Student: The target is TsaB from Bacillales, a subunit of the complex that adds a threonylcarbamoyl group to tRNA. Where does the binder sit on it?

Target sequence: MKWLAMDTSTSVLAVAVTDEETVLGDTVLHLKRHHAERLLPTIDRMLSDTNVSLRDIGGIAVTRGPGSYTGVRIGVTTAKMLAWSLKLPLVGISSLAALAVNGRRFSGSLIPMWDARRERVYTGHYRFDKNENITAVHQDRVVPVKDWVKRLTETEGPFLFLGDGAVQYRDIIVNVLKERAFFATLEENVVRPSSVGRLAMEQWSRGGSDDVARFVPEYLQVTEAEAKWEIQK

Starting binder, a 74-residue minibinder: DEDEDEEDEEEEEERLDSLLARARAIQAKAFKEMADIPDGEPTEETPERTDELWEELERKFEALIREDEEAAED

Here is the predicted structure of the unmutated complex.
């Protein structure tokens, strides 16, 4: 069963076609502002180059966020249109989970981070279990990076930091966590669309899919007023 | 009969192609109209106008799909 997977939650446009055994195609393009114009043509090109018809696709996978507001909506809207038109299952994947998968060989905690400006990050805490399944240690969050790394001191390392937030706030992270902080390579800081497809297949195999009509982006937003109130208690 | 099965598959394929072409045209027009609207910031506020345009696009898709499903049932 072939899955069409997409991620547009960052400045990177990512599309893959994969099944249970093979990554048939995996395209990653660093585009600044052109996701809306480029997503469908990129999908069409991928299908043509892999000799896969849309009729051969058995499931649609998309990251539902967190990330760029417009970027996430482009992917979600396109995925909904395809799943609805083709009457296919739709599975939404956390962009943070998909990023964390790049750290599968790291023995420790996986800390994916997207820059959320003003020294805040969209972030989570992930680990691979003994069955090689990625699991969230807790719910994904938007938090000040300084508060986040301070909280991480209560957990034994080592930690692998991934994503543009990890690059942006490296000095803050190292100052607190020192030798326990490790940083992903350039290649590992980008979501692999084939990973989005793999996570979707895993979720689908457990009887999970999303209601296409009710599918919306997942935004991890706490207002500044609410955040200041919670901290000051 | 294989001739009947092939005709049914071709008719369904043409219907899906037409549906997808119409859906792509709707999306392309909406995205072109949105091209001049600045992207919202990831953690701040969502521009209310941008939300309305996205919701309108989704409603157009839902209407298109519902129309197609109703025609197929008749």
């Amino acid at each position: 069963m072939k899955w069409l997977a997409m991620d547009t939650s960052t400045s990177v446009l990512a599309v893959a076609v994969t099944d249970e055994e093979t990554v048939l195609g995996d395209t990653v393009l660093h585009l600044k502002r052109h996701h809306a114009e480029r997503l469908l043509p990129t999908i069409d090109r991928m299908l043509s180059d892999t000799n896969v018809s849309l009729r051969d696709i058995g499931g649609i996978a998309v990251t539902r966020g967190p990330g760029s507001y417009t970027g996430v909506r482009i992917g979600v809207t396109t995925a909904k249109m395809l799943a609805w038109s083709l009457k296919l299952p739709l599975v939404g994947i956390s962009s943070l989970a998909a990023l964390a998968v790049n750290g599968r060989r790291f023995s420790g905690s996986l800390i994916p981070m997207w820059d959320a400006r003003r020294e805040r990050v969209y972030t989570g805490h992930y680990r691979f279990d003994k069955n090689e399944n990625i699991t969230a240690v807790h719910q994904d969050r938007v938090v000040p990076v300084k508060d986040w790394v301070k909280r991480l001191t209560e957990t034994e390392g080592p930690f692998l930091f991934l994503g543009d937030g990890a690059v942006q706030y490296r000095d803050i992270i190292v100052n607190v966590l020192k030798e326990r902080a490790f940083f992903a390579t350039l290649e590992e800081n980008v979501v692999r669309p084939s990973s989005v497809g793999r996570l979707a297949m895993e979720q689908w195999s457990r009887g999970g899919s999303d209601d296409v009509a009710r599918f919306v982006p997942e935004y991890l937003q706490v207002t500044e007023a609410e955040a200041k109130w919670e901290i000051q208690k | 009969d294989e001739d009947e099965d092939e005709e049914d598959e071709e008719e369904e394929e043409e219907r899906l192609d037409s549906l997808l072409a119409r859906a792509r045209a709707i999306q392309a027009k909406a995205f072109k109209e949105m091209a001049d609207i600045p992207d919202g910031e990831p953690t701040e506020e969502t521009p209310e106008r941008t939300d309305e345009l996205w919701e309108e696009l989704e409603r157009k898709f839902e209407a298109l799909i519902r129309e197609d499903e109703e025609a197929a049932e008749d």

Tutor: Its two helices lie against a mostly helical surface. The target offers nonpolar side chains such as I74, M81 and W84, with charged ones such as D44, R73 and K87 alongside. Nothing here has been made or tested; structures and binding effects alike are predictions.

Student: Each mutant is compared with the incumbent, the best design so far. What does E41Y/W54Y do?

Tutor: Predicted affinity holds level, so the starting design stays. In the binder's second helix, Y54 keeps tryptophan's packing on target R73 and I74, loses T77 and hydrogen-bonds to the T70 backbone. Loop residue 41, previously without a steady partner, now rests on target S68 and Y122. The new contacts bring no net benefit.

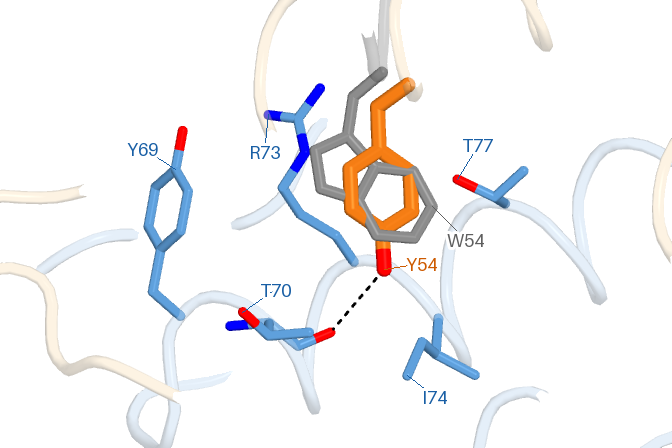
W54Y beside target Y69, T70, R73, I74 and T77, with the old side chain gray, the new one orange and target residues blue. Dashes in these pictures mark polar contacts in a single prediction; the text goes by what most predictions agree on, which may be fewer bonds.

Student: How about I65Q?

Tutor: The modelled interaction is about as strong as before, and the incumbent stands. Glutamine lies against target W84 just as isoleucine does, suggesting that this second-helix position tolerates a polar side chain.

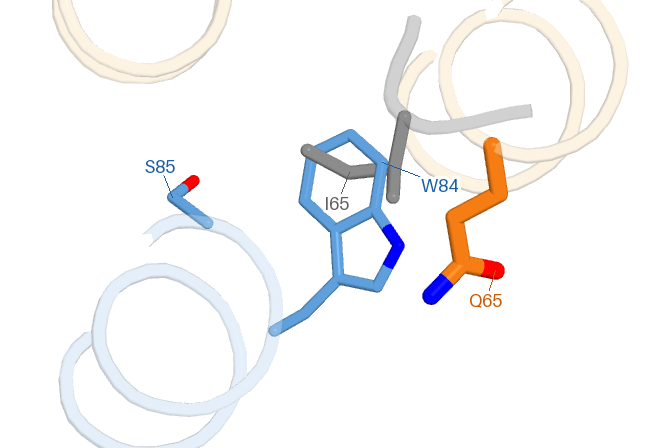
I65Q with target W84 and S85.

Student: And L16Q/M34L?

Tutor: Predicted affinity rises, making this the incumbent. In the first helix, L16 only grazes target R55 and S85, whereas Q16 hydrogen-bonds to R55, as does the backbone of binder E13. An amide plausibly suits an arginine neighbor better than leucine does. Neither residue at binder position 34 has a steady contact, but the swaps come together, so neither earns sole credit.

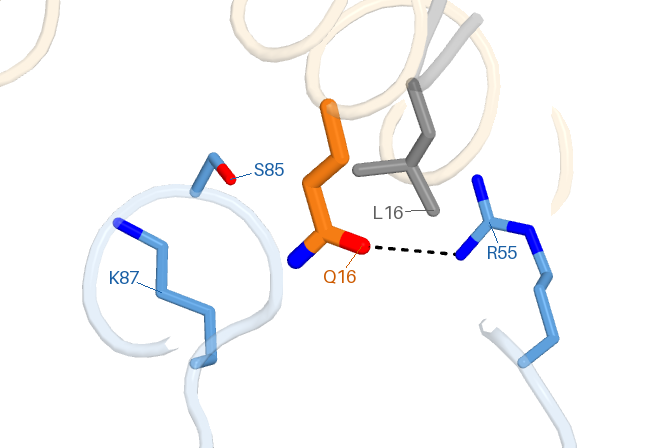
L16Q with target R55, S85 and K87.

Student: What happens with E13F/A23E?

Tutor: Predicted affinity falls sharply, and no reliable binding arrangement emerges. In the incumbent, E13 lies against target R55 and A23 against target M81. Pressing a carboxylate onto methionine could be costly, though the phenylalanine may contribute too.

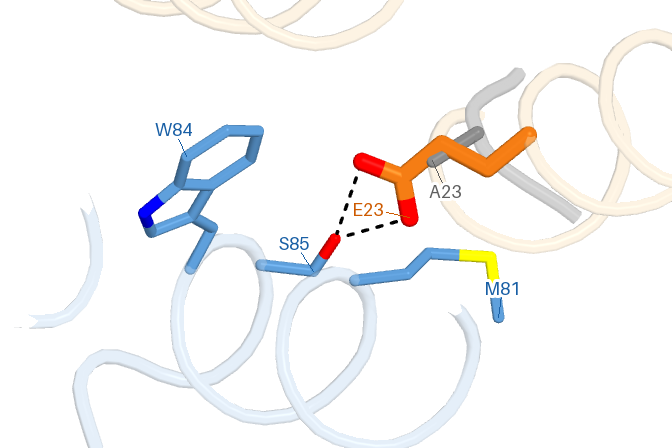
A23E with target M81, W84 and S85.

Student: What about E13Q/L64K?

Tutor: The modelled interaction gets much weaker, leaving the binder's position uncertain. The mutant removes a negative charge beside target R55 and puts a positive one where second-helix L64 packs on target W84. Either could hurt, and this pair cannot separate them.

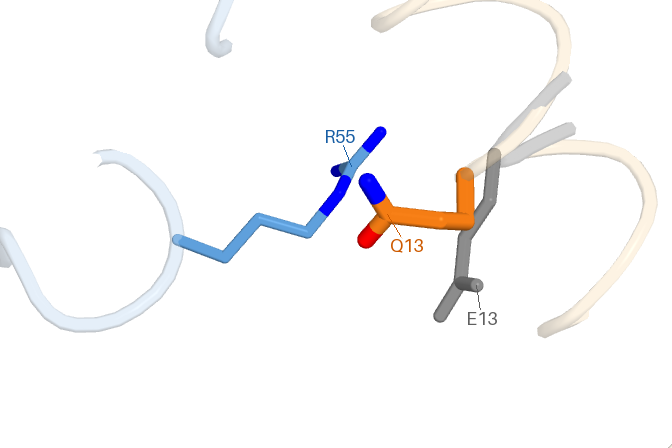
E13Q near target R55, with the mutant laid onto the incumbent's pose.

Student: How does D39Q/W54R fare?

Tutor: Predicted affinity drops steeply, with no trustworthy pose. Loop residue D39 touches target R33 in the incumbent, while W54 covers target R73, I74 and T77. Arginine there would replace a broad ring with a positive charge next to R73. Repulsion is a reasonable guess, though the loop swap may also matter.

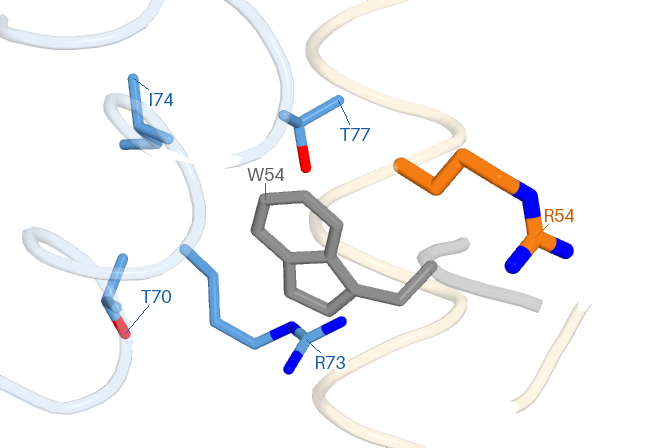
W54R with target T70, R73, I74 and T77.

Student: What comes of E13R/D68Y?

Tutor: The modelled interaction gets weaker. R13 keeps the backbone hydrogen bond to target R55 but brings like charges together. Late in the second helix, Y68 gives up aspartate's salt bridge to target K87 and its packing on W84, finding no steady replacement. Binder E41 also loses its bridge to target R117. Poorer charge matching probably explains the decline.

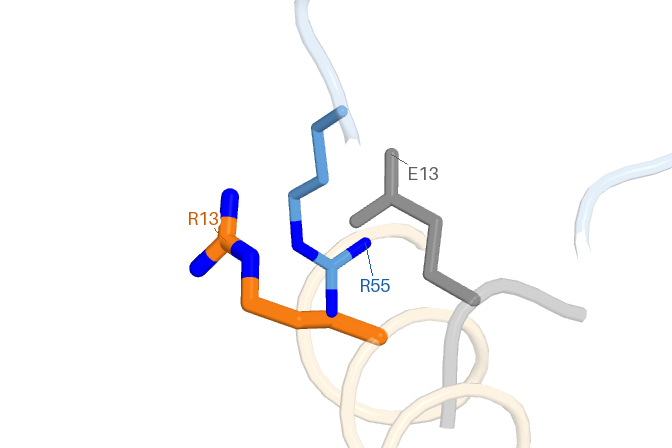
E13R beside target R55.

Student: And D17E/D68G?

Tutor: There is a large fall in predicted affinity, and the binder cannot be placed with confidence. Both aspartates form salt bridges in the incumbent, D17 with target R55 and D68 with target K87. Glutamate keeps the charge but changes its reach, while glycine removes the side chain and may loosen the helix. Which matters more is unresolved.

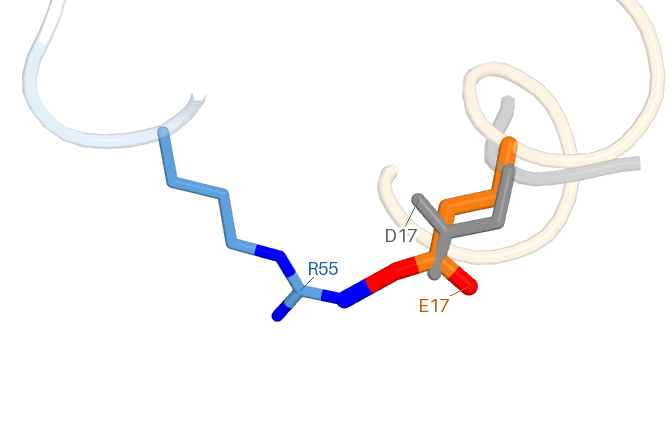
D17E beside target R55.

Student: What does E41D/W54F do?

Tutor: The modelled interaction gets stronger, and this mutant takes over. F54 packs on target R73, I74 and T77 as tryptophan does, while the shorter D41 trades a salt bridge to target R117 for a glancing touch. Binder L34 gains target A36, binder T50 gains Y69, and Q16 exchanges its R55 bond for packing on target L86. The smaller ring may let its neighbors settle closer, but neither swap is isolated.

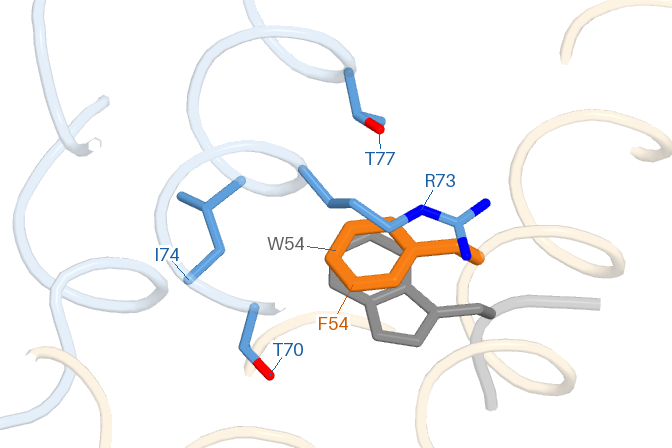
W54F with target T70, R73, I74 and T77.

Student: How about L34V/E44W?

Tutor: Predicted affinity falls. By now, first-helix L34 reaches target A36, T70 and I74, whereas the shorter valine reaches only I74. W44 merely brushes target Y122, where glutamate has no steady contact. The likely reading is that the tryptophan does too little to offset the lost packing.

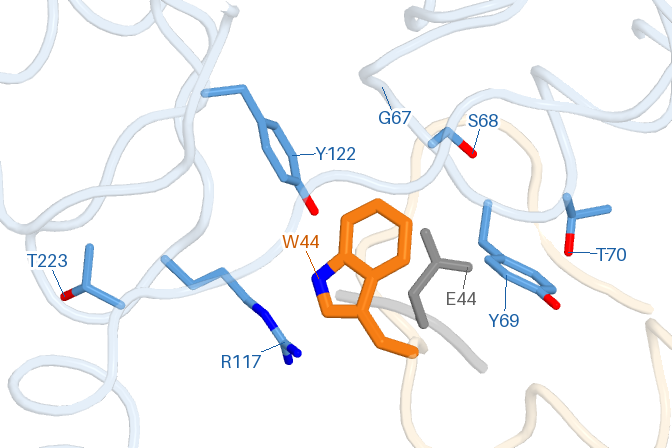
E44W with target G67, S68, Y69, T70, R117, Y122 and T223.

Student: What about F54L alone?

Tutor: It weakens the modelled interaction. Leucine keeps target R73 but loses I74 and T77, and binder T50 comes away from target Y69. This single swap suggests that being nonpolar is not enough here, and that an aromatic ring spans the patch better.

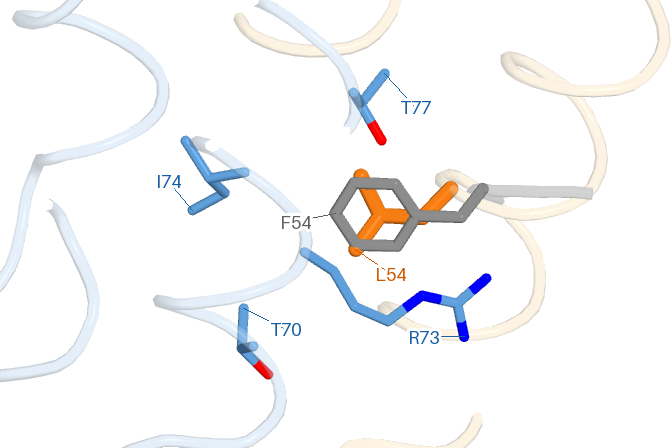
F54L with target T70, R73, I74 and T77.

Student: And E13I/I37V?

Tutor: Predicted affinity hardly moves, so the incumbent remains. I13 only skims target R55, which glutamate packs against, and loop position 37 has no steady partner either way. The acid at binder position 13 appears dispensable.

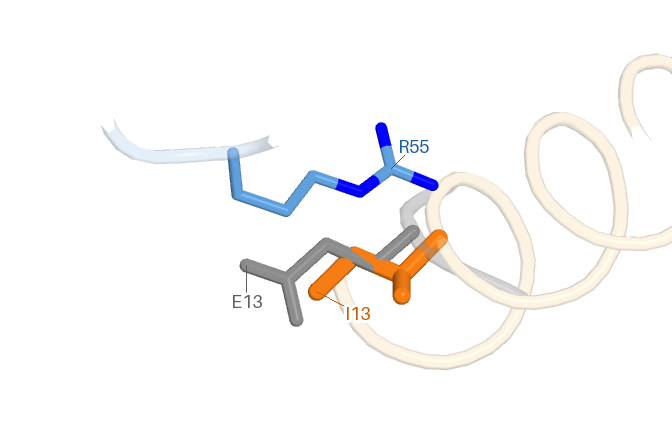
E13I beside target R55.

Student: What happens with E13Q/D39N?

Tutor: The modelled interaction is essentially unchanged, and neither swap is kept. Q13 still packs on target R55. D39 has no steady contact in this incumbent, yet N39 hydrogen-bonds to target H35 and the backbone of L31, K32 and R33. The contacts don't explain why that brings no gain. Tolerance of Q13 here also casts suspicion on L64K in the earlier pair, although the background differs.

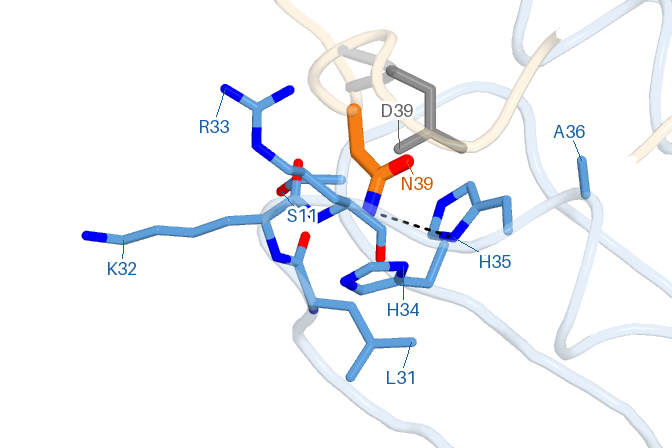
D39N with target S11, L31, K32, R33, H34, H35 and A36.

Student: How does A23M/I65N fare?

Tutor: Predicted affinity goes up, and both swaps carry forward. Alanine touches target M81, while the longer methionine also reaches S85. N65 keeps the packing on target W84 and adds a hydrogen bond to K87, with which binder D68 now forms a salt bridge. Fuller packing and a polar partner for the lysine could both help.

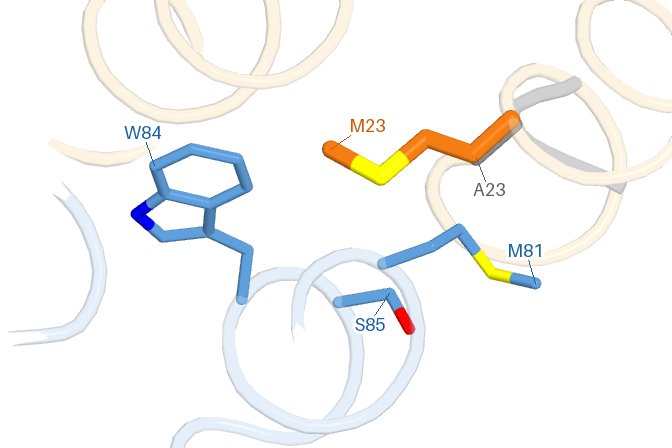
A23M with target M81, W84 and S85.

Student: What does P47L do?

Tutor: The modelled interaction strengthens, giving a new incumbent. Both proline and leucine pack on target Y69, and binder F54 loses a contact with target T70, so the contacts offer no clear explanation. Leucine may fit the ring better or steady the early part of the second helix.

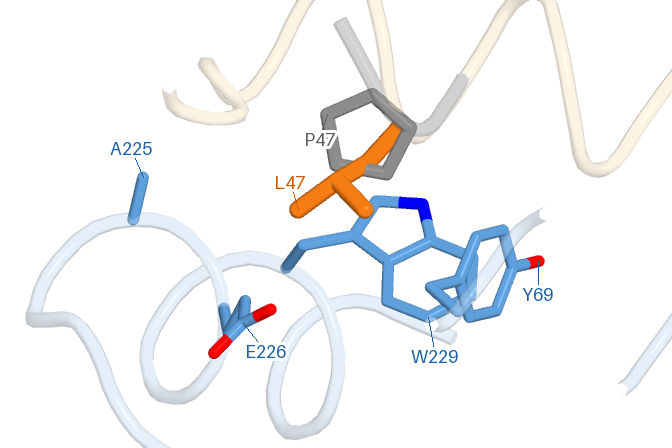
P47L with target Y69, A225, E226 and W229.

Student: And Q27T/R66A?

Tutor: Predicted affinity falls. First-helix Q27 hydrogen-bonds to target T78, but the shorter threonine packs on target L40 instead. The binder shifts, and its L20 and M23 leave target S85. Position 66 has no steady contact before or after, so the lost bond is the likelier cause, though an indirect effect of R66A is possible.

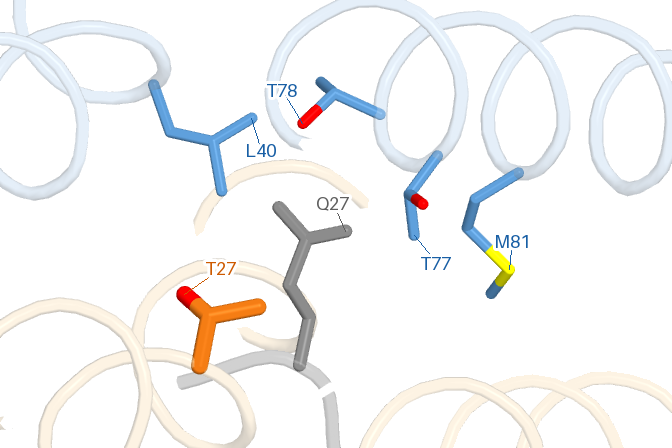
Q27T with target L40, T77, T78 and M81.

Student: What about D51A/E62R?

Tutor: The modelled interaction becomes far weaker. Second-helix D51 hydrogen-bonds to target Y69 and forms a salt bridge with R73; alanine does neither and touches target W229 instead. R62 stays on target W84 with its charge reversed, and the first helix loses contacts with target M81 and S85. Losing the bridge probably hurts, but both swaps make the binder more positive along a lysine- and arginine-bearing surface.

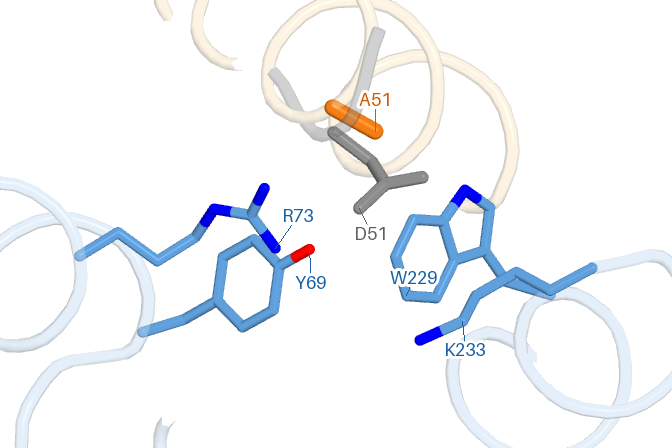
D51A with target Y69, R73, W229 and K233.

Student: Which design comes out best overall?

Tutor: The one carrying L16Q/A23M/M34L/E41D/P47L/W54F/I65N. Its predicted affinity is far above the starting design's, and its interface is modelled with confidence.

Final binder: DEDEDEEDEEEEEERQDSLLARMRAIQAKAFKELADIPDGDPTEETLERTDELFEELERKFEALNREDEEAAED

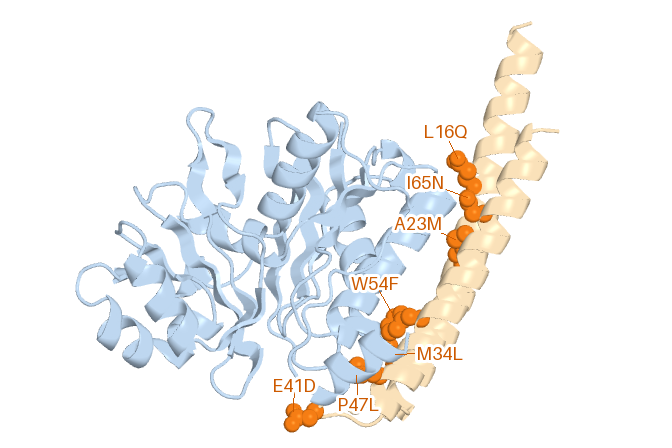
The final complex, with the target pale blue, the binder pale orange and side chains that differ from the start as orange spheres.

Student: So what does this target want from a binder?

Tutor: The predictions favor a nonpolar center with well-placed polar partners around it. The clearest preferences, from single swaps, are phenylalanine over leucine at binder position 54, covering target R73, I74 and T77, and leucine over proline at 47, against target Y69. Binder F31 and L34 also cover target I74, while M23 and F61 meet target M81 and W84.

Around that center, the favored design puts acids opposite the target's positive charges: binder D17 at R55, D51 and E58 at R73, and D68 at K87. Binder R24 pairs with target D44. Amides supply hydrogen bonds, from binder Q16 to R55, Q27 to T78 and N65 to K87.

Though this evidence comes mostly from paired swaps, the predictions argue against positive charge at binder positions 13, 54, 62 and 64, an acid at 23, shorter side chains at 27 and 34, and removing the acids at 51 and 68. Extra loop contacts alone do not promise higher predicted affinity.